The target is an Ead/Ea22-like family protein from Brassica.

Target sequence: MKRPMEDVYGADAVEGYNKGKMETTEHYRALLRLAKEQRQSESEWNDASSKVNSIAARMEFLDAIIKAEGKFDLVAELETLTAQHCEAEAELGAVKVIDPDWCKLHEKWMLDD

Starting minibinder: SSFLRRFAGNPEQRQILLDALVEVVELLIRRGVSMDEITRAIMEIIRDYGLDEVEPDVRRILRDARNN

Every structure and binding effect described here is computed, not measured.

Which is predicted to bind more tightly, F3P+L4R or the starting design? The starting design, by a wide margin, so it remains the running best. In the binder's first helix, F3 rests against target A56, L4 against target A57, E60 and F61, and both make backbone hydrogen bonds to E60. The variant cannot be placed reliably. Proline lacks a backbone NH and arginine brings charge to a largely nonpolar patch, but their effects cannot be separated here.

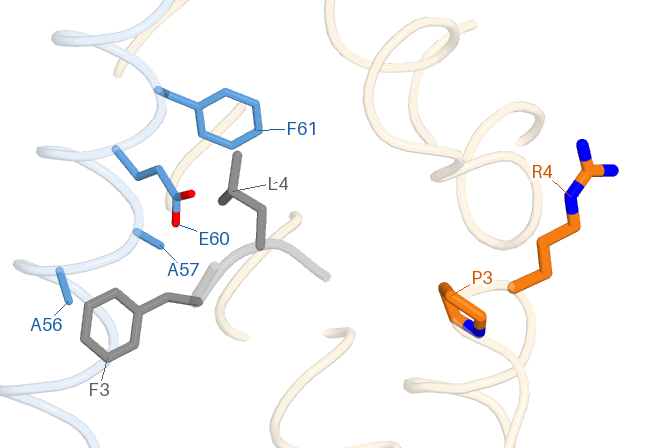
F3P+L4R laid onto the earlier pose, with old side chains in gray, new ones in orange, and target A56, A57, E60 and F61 in blue. Only one of the repeated predictions is pictured each time, with dashes for its possible hydrogen bonds; the discussion ignores those that don't recur across predictions.

Would V24K strengthen the binder's grip? No, the predicted grip weakens. V24, in the second helix, lies against target R58 and F61, and with lysine there the model finds no convincing arrangement. A positive charge probably sits poorly between an arginine and an aromatic ring.

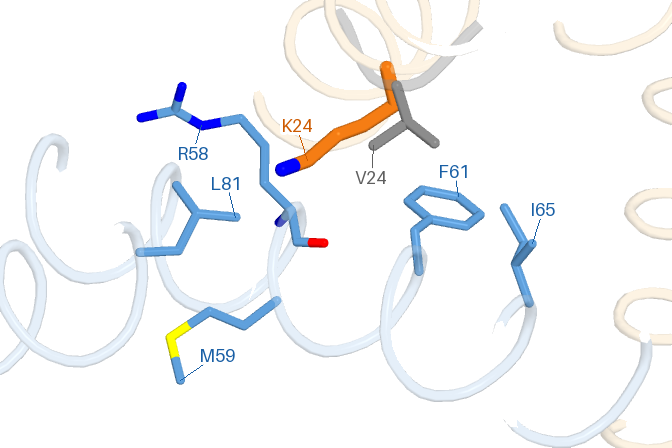
V24K laid onto the earlier pose, near target R58, F61 and I65.

What does L4A+R6W do to binding? It sharply reduces predicted binding and leaves the complex uncertain. In the first helix, alanine shortens the leucine that reaches target A57, E60 and F61, while bulky tryptophan replaces an arginine that only grazes target N53. Both designs that alter L4 so far fare badly, which suggests its nonpolar bulk matters, though neither isolates it.

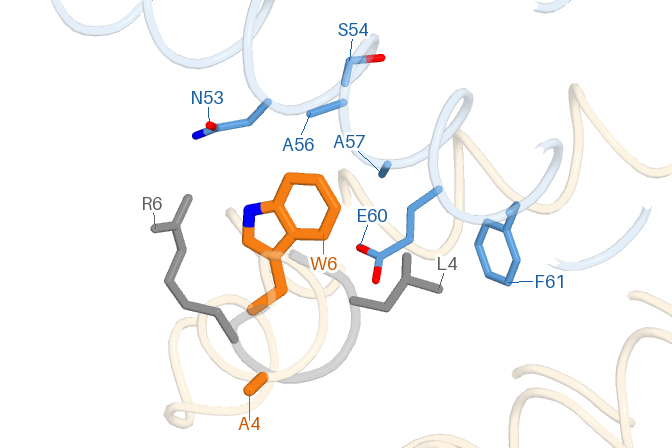
L4A+R6W laid onto the earlier pose, near target N53, A57, E60 and F61.

Is I16T expected to keep, gain or lose binding? It is likely to keep it, and the running best is unchanged. Threonine at this second-helix position meets target N53 and S54 just as isoleucine does, and these polar neighbours plausibly tolerate a hydroxyl. Elsewhere, binder I45 picks up target I65 and binder Y49 picks up target A64, with no clear benefit.

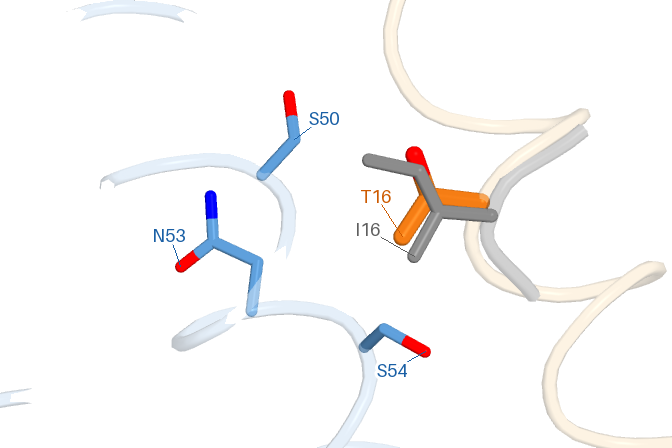
I16T beside target S50, N53 and S54.

Relative to the running best, is R31K a tighter or a looser binder? Tighter, the model predicts, and the substitution is carried forward. At the end of the second helix, lysine does what arginine does: it hydrogen bonds to the backbone of target D73, leans on L74 and forms a salt bridge with E77. A positive charge suits this acidic spot, but the contacts do not explain why lysine is preferred.

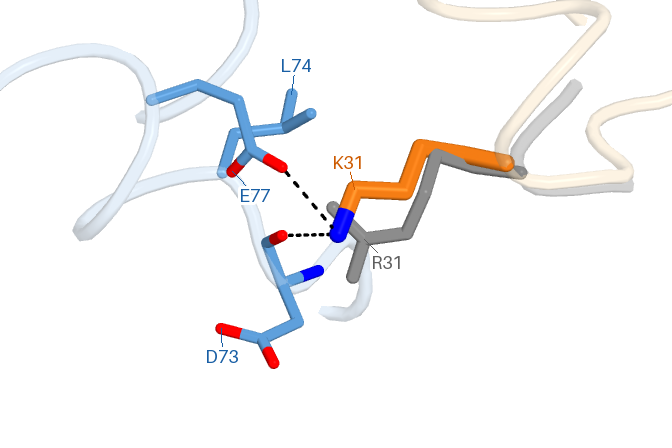
R31K beside target D73, L74 and E77.

Between A41G and the running best, which holds the target more tightly? The running best is predicted to, by far. A41, in the third helix, only brushes target E69, yet the glycine variant has no dependable bound position. So slight a contact hardly explains the loss; glycine may loosen the helix or leave a gap in its packing.

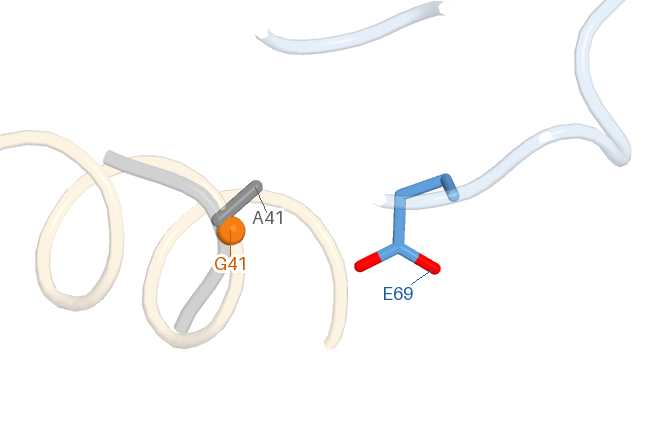
A41G beside target E69.

Would L27V improve the hold on the target? No, predicted binding stays roughly where it is, and leucine is retained. From the second helix, L27 reaches target L62 and E77, whereas the shorter valine merely skims L74 and E77. The leucine's contacts seem to contribute little.

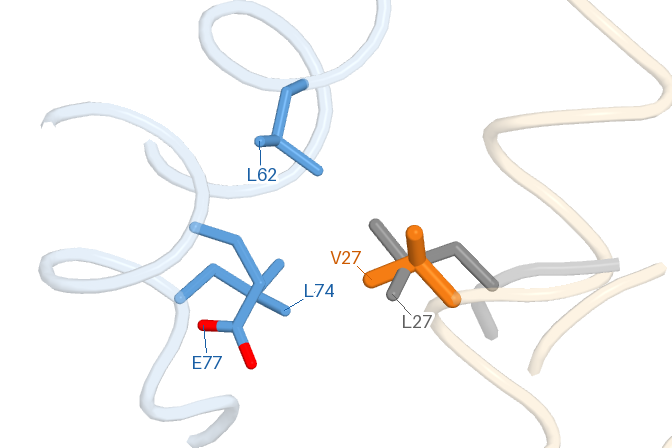
L27V beside target L62, L74 and E77.

How does F3V affect binding? It enhances predicted binding and joins the running best. Valine keeps the first helix's contact with target A56 and the backbone hydrogen bond to E60, and adds contact with A57. A compact side chain may settle against these two alanines more easily than a large ring.

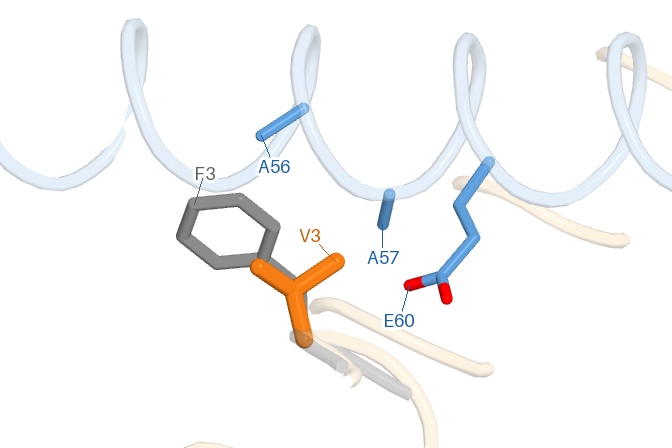
F3V beside target A56, A57 and E60.

Should we expect V33I+A41V to keep, gain or lose binding? A gain is predicted, and both substitutions are carried forward. In the binder's loop, I33 covers target F72 as valine does. In the third helix, V41 presses against target I65 and E69, where alanine hardly reaches E69, and binder L28 and I42 also gain contact with I65. Fuller nonpolar packing around I65 is a plausible reason, although neither substitution is tested alone.

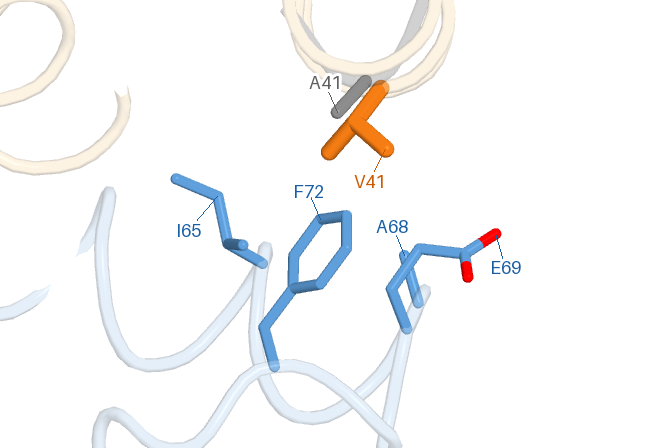
A41V beside target I65, A68, E69 and F72.

Does I45Y make a tighter or a looser binder than the running best? Looser, by prediction. I45, in the third helix, fits against target F61, A64 and I65. Tyrosine keeps the first two but loses I65, and nearby binder Y49 loses its packing against target E60 and A64. The ring is probably the wrong shape for this space and disturbs its neighbour.

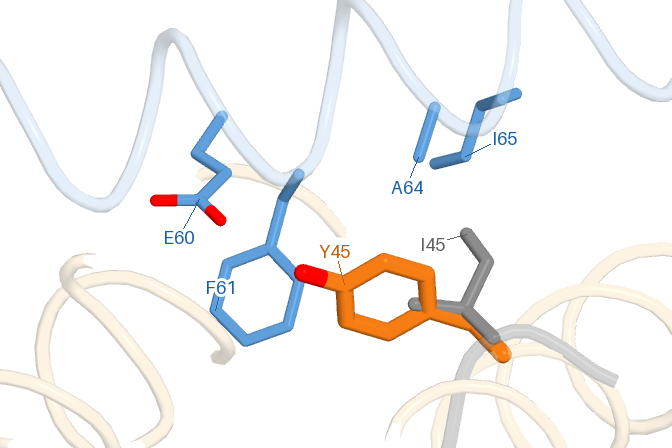
I45Y beside target E60, F61, A64 and I65.

Which binds more tightly, K31G or the running best? The running best does, in the model. Glycine gives up the lysine's hydrogen bond to target D73, its packing against L74 and its salt bridge with E77, while binder L28 loses target I65. This suggests that a long, positive side chain helps fasten the end of the second helix.

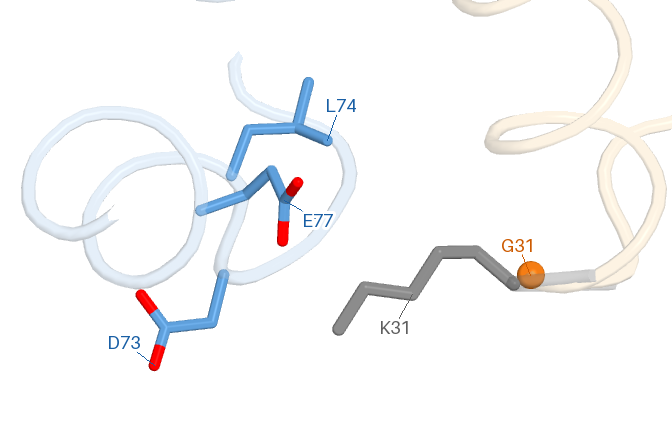
K31G beside target D73, L74 and E77.

Would I46V strengthen the grip? No, computed binding is about the same, and isoleucine stays. Neither residue at this third-helix position makes lasting contact with the target, so a small trim plausibly goes unnoticed at the interface.

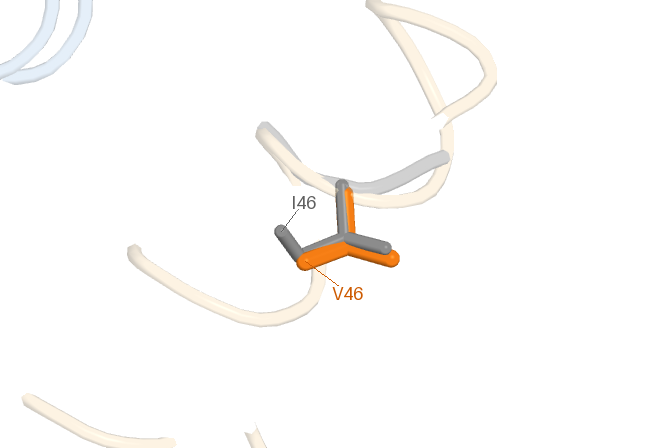
I46V, with no target residue close enough to be drawn.

What is the consequence of E23P for binding? Predicted binding is essentially unaltered, and the substitution is not adopted. E23, in the second helix, only glances off target R58, while proline sits against it. Meanwhile, binder I16 loses target S54 and binder A20 loses target F61. Proline often disrupts helices, so the tolerance is notable; the gained and lost contacts may offset each other.

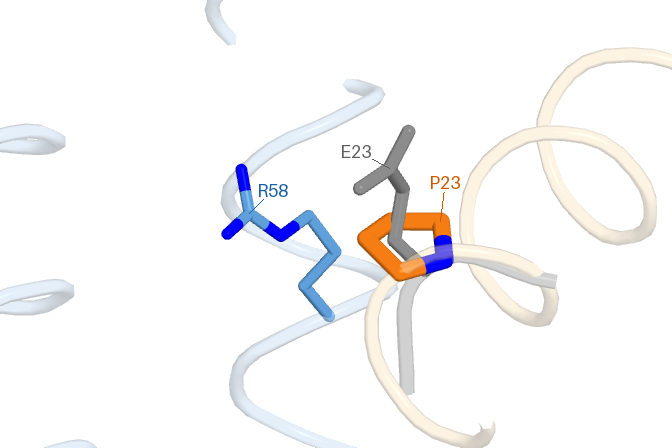
E23P beside target R58.

Is V3P+L4I likely to keep, gain or lose binding? It is expected to keep it, leaving the running best as it is. P3 still touches target A56 but drops A57 and the backbone hydrogen bond to E60. I4 also drops A57, but retains its own bond to E60 and its packing against E60 and F61. Binder Y49 gains a hydrogen bond to target E60 and loses A64, and binder A20 loses target F61. Since proline is tolerated here, arginine looks the likelier problem in F3P+L4R, though the designs also differ elsewhere.

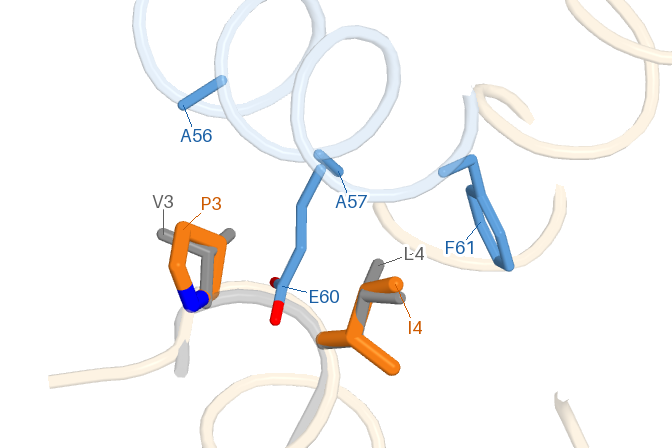
V3P+L4I beside target A56, A57, E60 and F61.

Next to the running best, is A20F tighter or looser? It is modelled as looser. A20, in the second helix, tucks against target A57, R58 and F61. Phenylalanine trades A57 for L81, and its neighbours rearrange: binder I16 leaves target N53 and S54, and binder L17 moves from target F61 to A57. Despite new contacts from binder F7 and L28, the ring seems to push a close-fitting helix out of position.

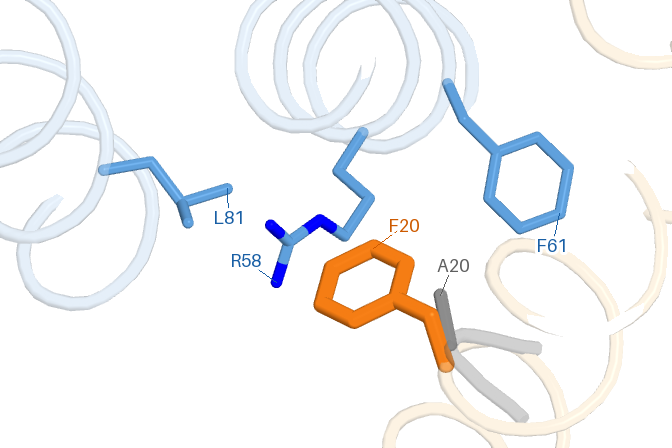
A20F with the old binder laid onto the new pose, near target R58, F61 and L81.

Of I42P+I45K and the running best, which is the tighter binder? The prediction favors the running best. In the third helix, P42 keeps contact with target I65 and adds F61, while K45 keeps A64 but exchanges F61 and I65 for a salt bridge with E60. Binder R6 and Q13 gain hydrogen bonds to target N53, but binder L4 loses its bond to target E60, and binder A20 and L28 lose target F61 and L74, respectively. The new polar contacts may not repay the lost packing, or proline may strain this helix; either substitution could be responsible.

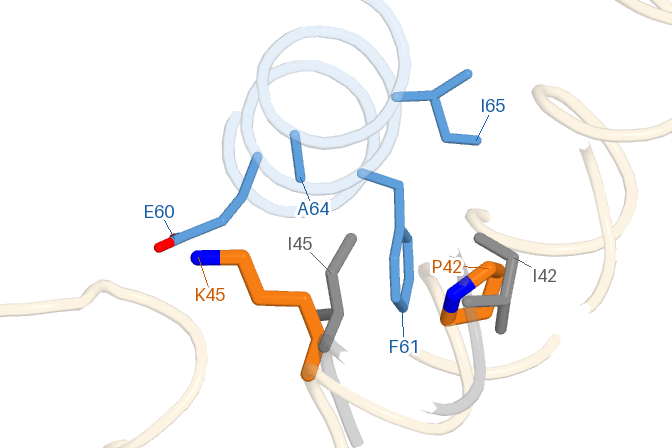
I42P+I45K with the old binder laid onto the new pose, near target E60, F61, A64 and I65.

The best design overall carries F3V+R31K+V33I+A41V and is predicted to bind far better than the start, with a confidently modelled interface.

Final sequence: SSVLRRFAGNPEQRQILLDALVEVVELLIRKGISMDEITRVIMEIIRDYGLDEVEPDVRRILRDARNN

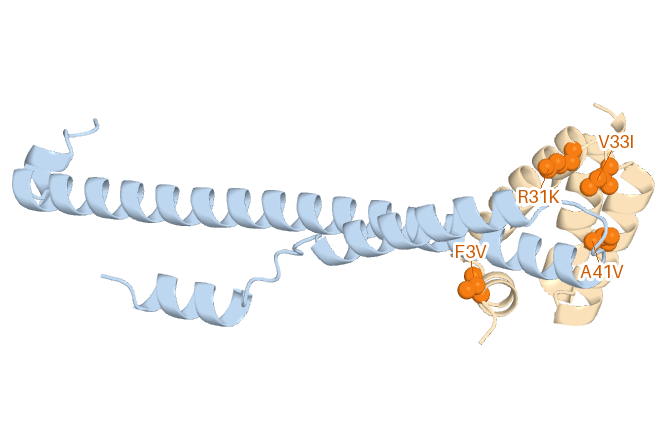
The final complex, with the target in pale blue, the binder in pale orange and the side chains that differ from the start as orange spheres.

Against this target, the predictions favor a closely fitted nonpolar surface over the helical face formed by target A57, F61, A64 and I65. On the binder, that means compact valine at position 3, leucine or perhaps isoleucine at 4, small alanine at 20, valine at 24 and isoleucine at 45, along with the pairing of I33 and V41 near target F72 and I65. Polar contacts frame this surface: the binder's backbone at 3 and 4 bonds to target E60, binder E37 and R40 form salt bridges with target K71 and E69, and a positive residue at 31, preferably lysine, meets target D73 and E77.

Binder positions 16, 23, 27 and 46 accept the substitutions tried with little predicted effect. The predictions disfavor large rings at 20 and 45, glycine at 31 and 41, and lysine at 24. With less certainty, because the evidence comes from paired substitutions, they also argue against shrinking L4 or placing a positive charge at 4 or 45.